The target was a bacterial HicB family antitoxin, from a type II toxin-antitoxin system.

Target sequence: MEYKFTVIFEKGEKYYIGYCVEIPEANGQGKTIEECRKSLSEAIKLVIEDRKNDIIANLPKDAVKEEITVE

Starting nanobody, numbered sequentially along the chain like the target: QVQLVESGGGLVQAGGSLRLSCAASGSINYNNPAGWYRQAPGKERELVAAIFRSGIIAYADSVKGRFTISRDNAKNTVYLQMNSLKPEDTAVYYCNFRDANEDDDEVTFSGYWGKGTPVTVSS

Predicted starting complex, target first:
Amino acid sequence: MEYKFTVIFEKGEKYYIGYCVEIPEANGQGKTIEECRKSLSEAIKLVIEDRKNDIIANLPKDAVKEEITVE
Amino acid sequence: QVQLVESGGGLVQAGGSLRLSCAASGSINYNNPAGWYRQAPGKERELVAAIFRSGIIAYADSVKGRFTISRDNAKNTVYLQMNSLKPEDTAVYYCNFRDANEDDDEVTFSGYWGKGTPVTVSS
């Protein structure tokens, strides 16, 4: 599944800084925009996984957990 | 250390307006994206509006044309003007500031969240 997020790259003093508009916890950095994009993409994946794990860890006792794939 | 002070929430009739404010105290470096996010009961926190140092502004589709984000750099304060409010806008509204500190080898990111200000829009 491909997910799309809105990202903004800004040049800082030494690095490009990457921000995800929808996920403020995800940040990227790099000496080039391409490095920064890869860094940010990885950060987005990590935040999404952390959020999923937090939900799973706090499920009610009677919850039914399962996964489905959508587009 | 950074503290965020939110204000302006409350109960309002549908069609009404509210203005939220969030002031950051302490030392925050420039390049501070700031924004508003909201969470209704049983839902995940979602973007409402964000403003970036460059002046780029992003809005959720559901609030475009009704909400306006702005900031006062001298006061490190971000505002959200909410007009034409709907019951669907009922949520706890959180402000967010982000900070990026660059050194020779890496960038260190810090994120700051307000405690949230409840907004209830009655029909």

All structures and outcomes here came from computational prediction rather than measurement, and real binding may differ.

The first mutant carried R53S in the binder's CDR2, where the arginine only grazed target E10. Given this mutation, the model expected essentially unaltered binding. The serine formed hydrogen bonds to E10, including through its backbone, and binder R45 gained a salt bridge to target E25. These contacts brought no clear benefit, and the starting design remained the baseline.

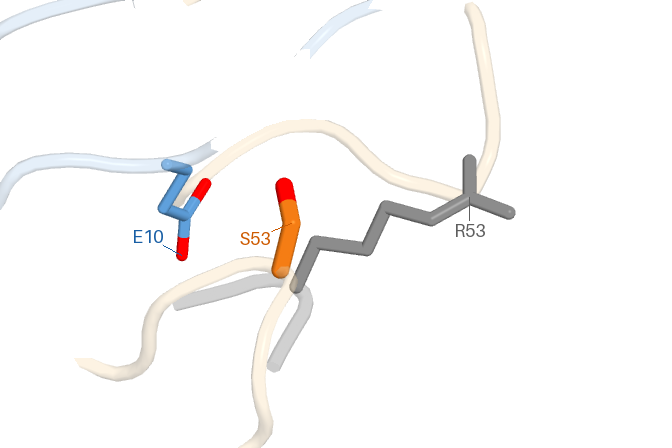
R53S beside target E10, with the old side chain in gray, the new one in orange and target residues in blue. The close-ups each come from a single predicted structure, whose polar contacts are dashed; the text counts only contacts that most of the models share.

The next mutant combined Y30D in CDR1, S54A in CDR2 and D103F in CDR3. Y30 had brushed target E13 and D103 had brushed K14 and Y15, while S54 had hydrogen-bonded to E10. This was predicted to be a far poorer binder than the baseline, and it could not be placed reliably on the target. Alanine lacks serine's hydroxyl, which may have mattered, but the three mutations could not be separated.

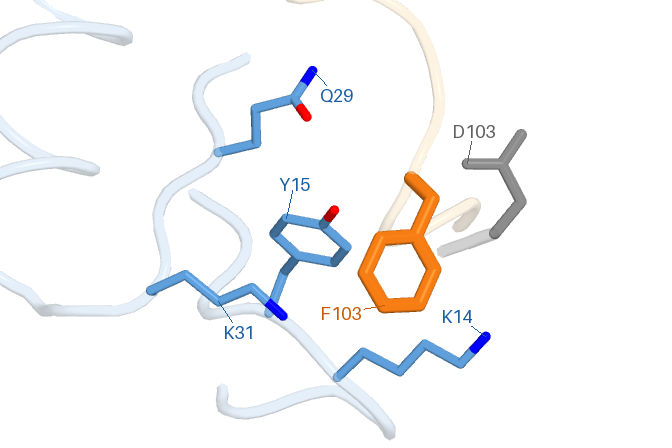
D103F, laid onto the earlier design's pose, near target K14, Y15, Q29 and K31.

A58V in CDR2 came with D103T and E106G in CDR3. A58 had packed against target V21, D103 lay at the fringe of K14 and Y15, and E106 had bonded to Y15 through its backbone. The predicted affinity exceeded that of the baseline, and all three were carried forward. V58 reached T6 as well as V21, T103 stayed peripheral, and G106 kept the backbone bond, although binder D105 lost its own to Y15. Valine's extra packing was a plausible contributor, but it was never tested alone.

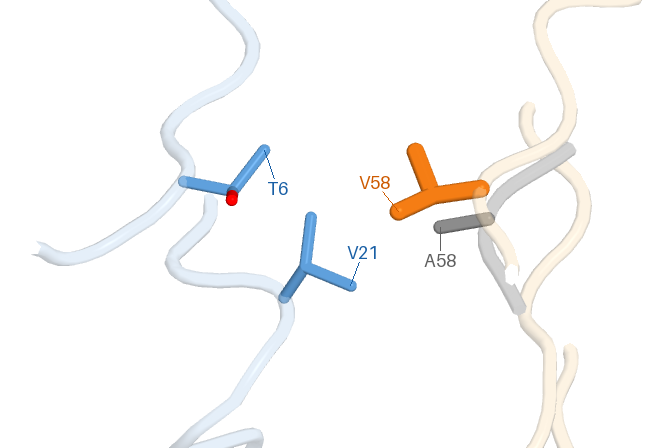
A58V with target T6 and V21.

F52M and V58Y in CDR2 were then paired with N96V in CDR3. F52 had rested on target I8, Y19 and V21, V58 on T6 and V21, and N96 on P24. With these introduced, predicted binding declined sharply and no convincing complex emerged. Losing a flat ring at 52 or crowding position 58 could each have disturbed the hydrophobic packing, and N96V could not be excluded.

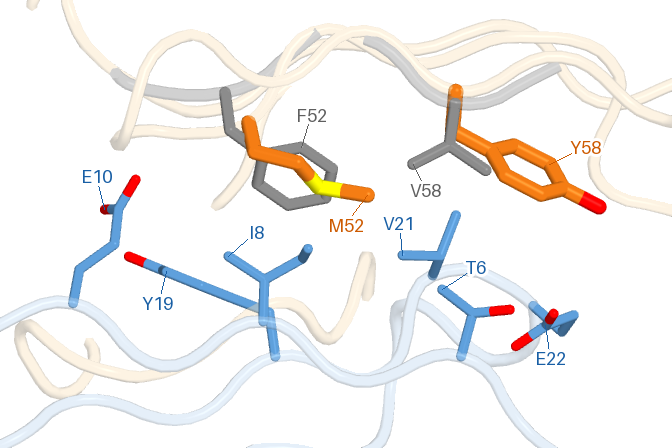
F52M and V58Y, laid onto the earlier design's pose, with target T6, I8, E10, Y19, V21 and E22.

G106L replaced the CDR3 glycine whose backbone bonded to target Y15. The model expected greatly diminished binding and found no dependable placement. Glutamate had been tolerated here in the starting design, so glycine was not strictly required. Perhaps a branched, hydrophobic side chain upset the shape of the loop, though no contacts were available to show this.

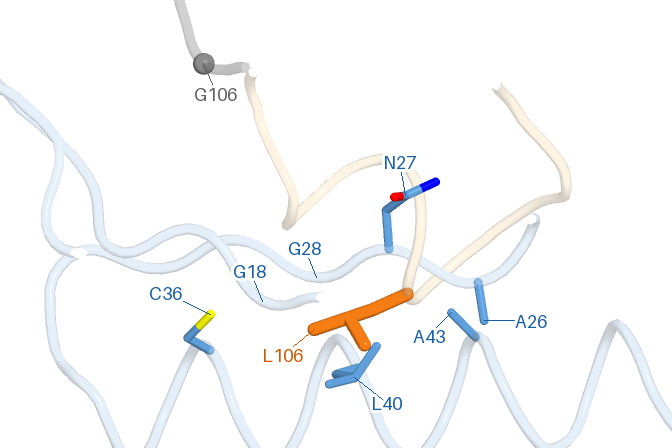
G106L, laid onto the earlier design's pose, with nearby target residues including G18, N27 and G28.

Another mutant combined F52L, D104G and F109Y. F52 had covered target I8, Y19 and V21, while in CDR3, D104 had formed a salt bridge with K14 and F109 had lain across I17, N27, G28 and Q29. It was predicted to bind much more poorly than the baseline, and its position on the target was uncertain. With three anchoring residues changed at once, no single cause could be assigned.

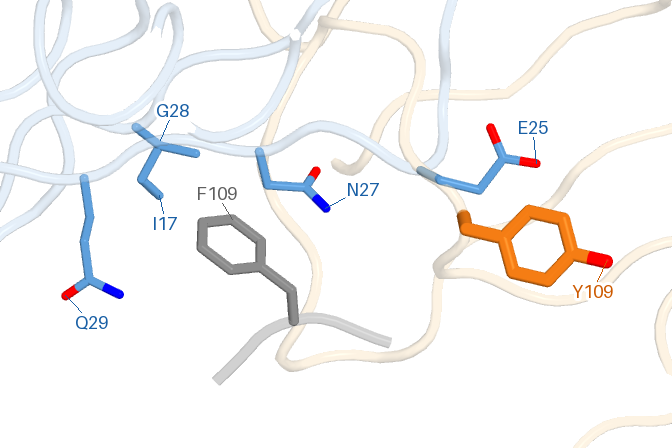
F109Y, laid onto the earlier design's pose, with target I17, E25, N27, G28 and Q29.

E102W changed a CDR3 glutamate that packed against target G12, E13, Y15 and I17 and hydrogen-bonded to the backbone of E13, K14 and Y15. The computed affinity trailed that of the baseline. Tryptophan still touched G12, Y15 and I17, but the hydrogen bonds vanished, as did the binder's contacts from A100 to I17 and from G106 to Y15. A carboxylate can accept bonds from a run of backbone NH groups in a loop, and an indole ring apparently could not replace it.

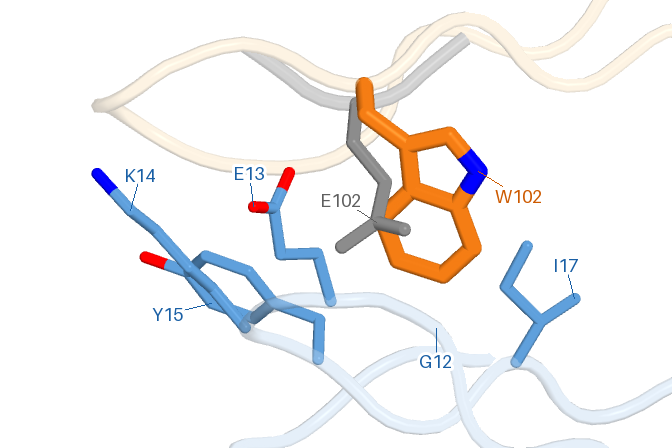
E102W beside target G12, E13, K14, Y15 and I17.

F52M returned, this time with E102H and D104W. The old residues had supplied the packing on target I8, Y19 and V21, the bonds to the backbone of E13 through Y15, and the salt bridge to K14, respectively. When these mutations entered the baseline, modelled binding fell steeply, with no trustworthy arrangement of the two proteins. Removing both acids probably weakened the hold on the K14 loop, although F52M may have shared the blame.

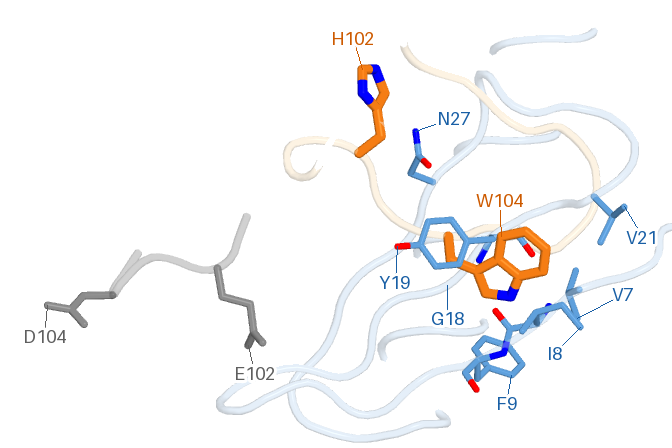
E102H and D104W, laid onto the earlier design's pose, with target residues including I8, Y19, V21 and N27.

R53S was tried again, together with G111L in CDR3. In this baseline, R53 made a salt bridge and a backbone hydrogen bond to target E10 and also bonded to the backbone of K11, whereas G111 had no consistent contact. Given the pair, the model expected improved binding, and this mutant became the baseline. S53 kept only the backbone bond to E10, while L111 settled against P24 and E25. Since R53S had been neutral earlier, the leucine's new packing was the likelier source of the gain.

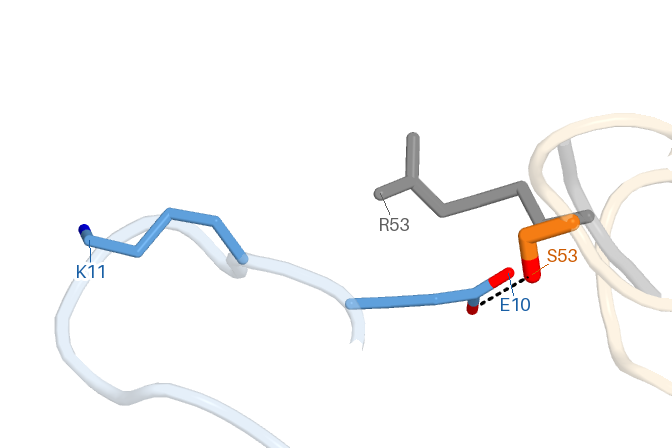
R53S with target E10 and K11.

P33K altered a CDR1 proline that sat against target Y19. The result was likely a poorer binder than the baseline, according to the prediction. Lysine only skimmed Y19 and P24. Binder V107 gained I17, but S53 lost its bond to E10, V58 its packing on T6, and R98 its bond to the backbone of C20. A compact, rigid proline seemed to suit the aromatic surface better than a long, charged chain.

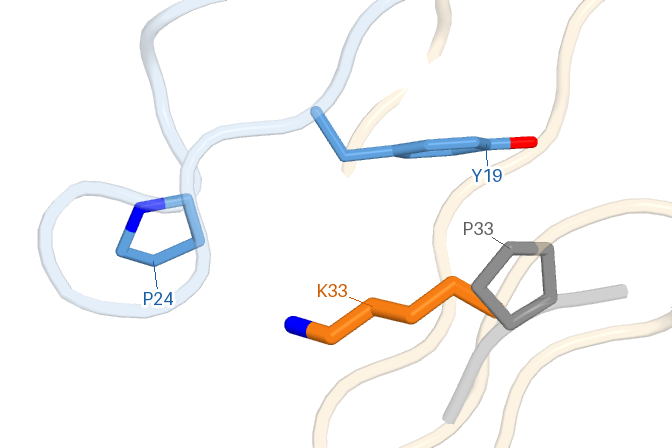
P33K near target Y19 and P24.

F52A, I56N and F109L came next. In CDR2, F52 had covered target I8, Y19 and V21 and I56 had packed against I8, while F109 had spanned I17 and N27 through Q29. The predicted affinity fell short of the baseline's. A52 retained only I8, N56 made no lasting contact, and L109 kept just I17 and N27. Binder S54 also let go of E10, and V58 of V21. Reduced hydrophobic coverage probably outweighed small gains such as binder A50 reaching V21.

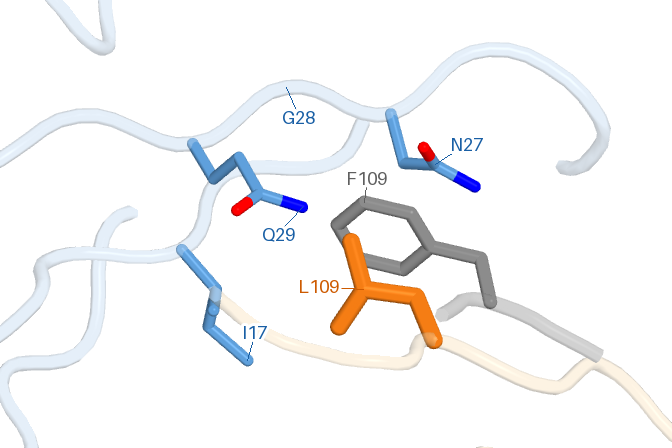
F109L with target I17, N27, G28 and Q29.

F109N changed only the ring lying over target I17, N27, G28 and Q29. With it in place, predicted binding declined. Asparagine touched N27 alone, and although binder V107 picked up I17, E102 lost it. Target G28 has no side chain, so it presumably left a flat stretch of strand that a phenyl ring could cover and a small polar amide could not.

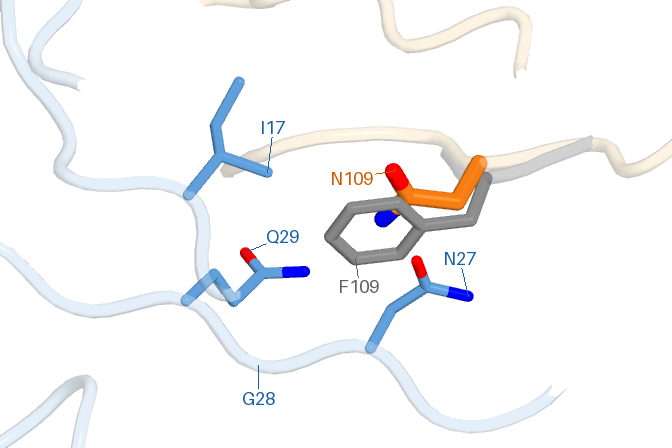
F109N with target I17, N27, G28 and Q29.

The following mutant carried I56T, F109I and L111Y. I56 had contacted target I8, F109 the patch around G28, and L111 both P24 and E25. Given these mutations, the model expected diminished binding. T56 scarcely reached I8, I109 missed G28 and Q29, and Y111 held only E25. The shortfall at 109 resembled that of leucine, suggesting that hydrophobicity without the ring's shape was insufficient, though all three sites had lost packing.

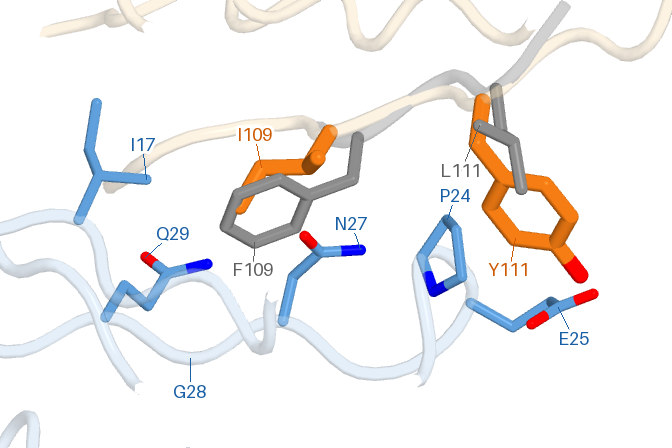
F109I and L111Y with target I17, P24, E25, N27, G28 and Q29.

E102R and V107F both lay in CDR3. E102 had gripped the backbone of target E13 through Y15, and V107 had packed against Y15 and Q29, with a backbone bond to Q29. This mutant was predicted to be a weaker binder than the baseline. R102 formed a salt bridge with E13 but gave up the backbone bonds, and binder D104 lost its bridge to K14. F107 kept the Q29 bond and packed against Y15 and I17. The new charge pair probably could not replace the glutamate's network, although V107F was not tested separately.

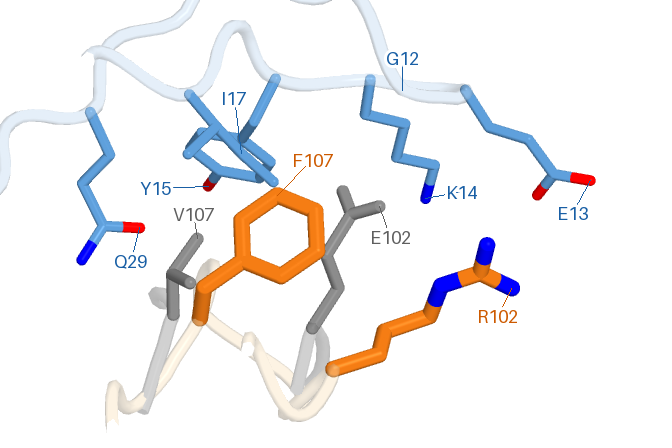
E102R and V107F with target G12, E13, K14, Y15, I17 and Q29.

A100G, D104R and L111Y also fell within CDR3. A100 had touched target I17, D104 had paired with K14 and bonded to Y15, and L111 had rested on P24 and E25. The expected affinity was below that of the baseline. G100 and R104 made only glancing contacts, Y111 again missed P24, and binder G106 lost its bond to Y15. Placing a positive charge by K14 was plausibly costly, but the lost packing could have contributed too.

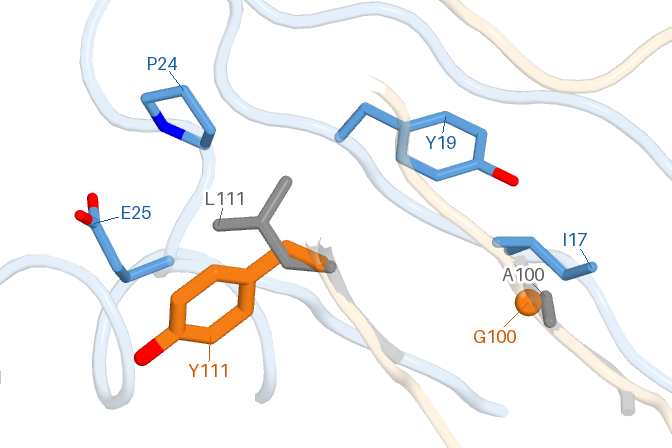
L111Y and A100G with target I17, Y19, P24 and E25.

N96F, R98V and D105F were combined in the same loop. N96 and D105 had been marginal to target P24 and Y15, respectively, while R98 had packed against Y19 and P24 and bonded to the backbone of C20. On their introduction, predicted binding dropped sharply, and the complex could not be modelled with confidence. Valine may have been too short to do the arginine's job, or either new phenylalanine may have been disruptive.

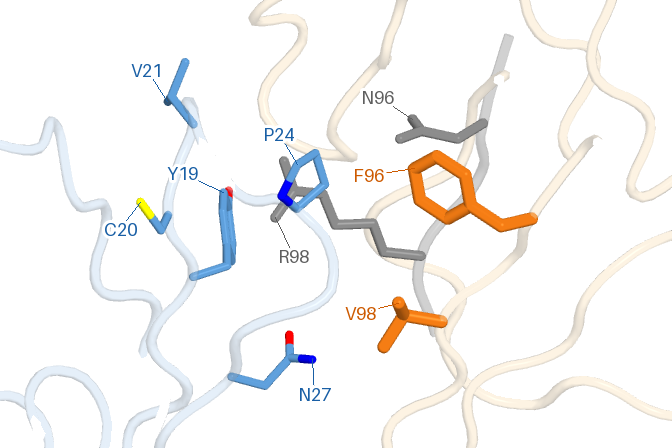
R98V and N96F, laid onto the earlier design's pose, with target Y19, C20, V21, P24 and N27.

T103S trimmed a CDR3 residue at the edge of target K14 and Y15. The model expected binding to stay about the same, and the baseline was kept. Serine gained a backbone hydrogen bond to Y15, but this peripheral position seemed indifferent to the choice between two small hydroxyl side chains.

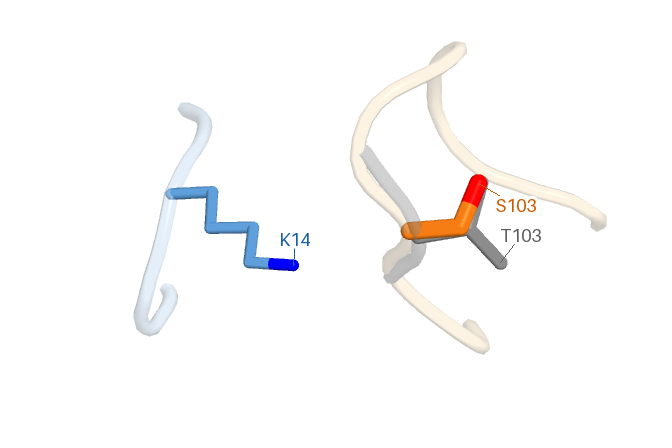
T103S near target K14.

S53R restored the original arginine where serine had bonded to target E10 through its backbone. It was predicted to be on par with the baseline and was not adopted. Arginine made the same bond, which needs no particular side chain, and binder T103 gained a backbone bond to Y15. Because this mutant still carried L111, it supported G111L as the source of the earlier gain.

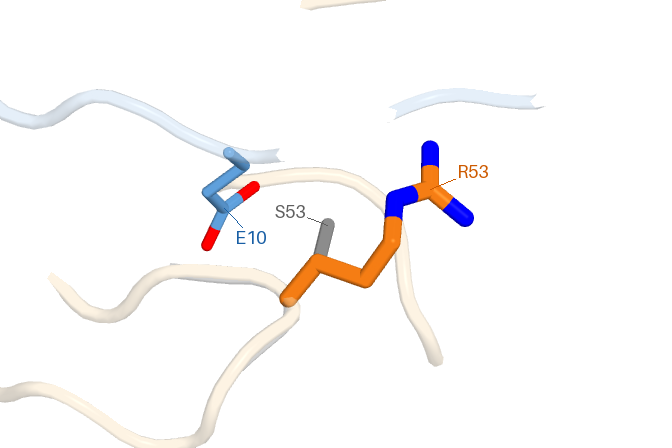
S53R beside target E10.

R98W replaced the CDR3 arginine that lay against target Y19 and P24 and bonded to the backbone of C20. Its predicted affinity surpassed that of the baseline, and it was carried forward. Tryptophan kept both packing partners and bonded to the backbone of P24 instead, while contact with I17 passed from binder E102 to V107. The broad indole probably fitted the tyrosine and proline rings better while still offering a hydrogen bond donor.

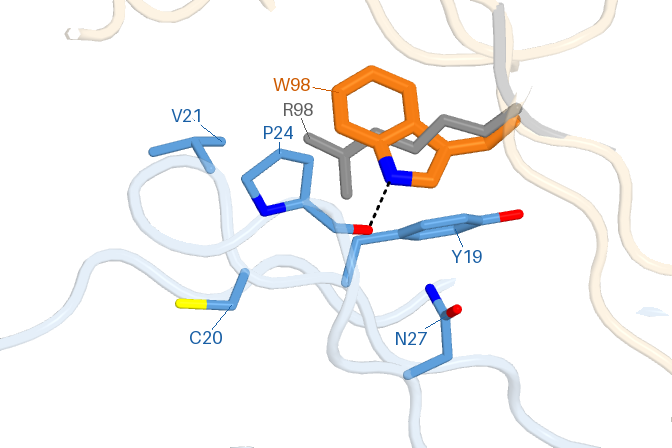
R98W with target Y19, C20, V21, P24 and N27.

That mutant was the best overall, differing from the start by R53S, A58V, R98W, D103T, E106G and G111L. It was predicted to bind far better than the starting design, with moderate confidence in the modelled interface.

Final sequence: QVQLVESGGGLVQAGGSLRLSCAASGSINYNNPAGWYRQAPGKERELVAAIFSSGIIVYADSVKGRFTISRDNAKNTVYLQMNSLKPEDTAVYYCNFWDANETDDGVTFSLYWGKGTPVTVSS

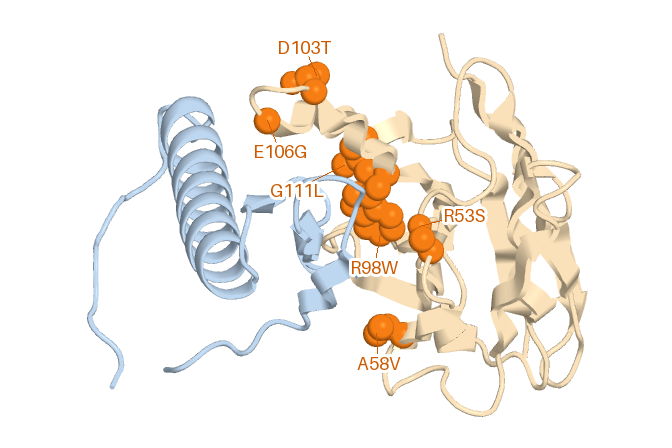
The final complex, with the target in pale blue, the binder in pale orange and the side chains that differ from the start as orange spheres.

Overall, the predictions favored broad nonpolar coverage of the target's strands and of P24. That meant binder F109 over I17 and N27 through Q29, W98 against Y19 and P24, P33 on Y19, and L111 on P24 and E25. F52, I56 and V58 covered the patch of T6, I8, Y19 and V21, although the evidence for them came only from combined mutations. Framework Y37, L47 and W113 added contacts around V21 and P24 but were never varied.

At the target's loops, the predictions favored specific polar partners: binder E102 for the backbone of E13 through Y15 and, less certainly, D104 for K14 and S54 for E10. Position 53 accepted serine or arginine, and 103 serine or threonine. The changes to avoid were losing the acid at 102, replacing the phenylalanine at 109, and placing lysine at 33 or leucine at 106. Extra hydrogen bonds at the margins made little predicted difference, whereas the mutants that advanced kept the polar anchors and added nonpolar surface against the target.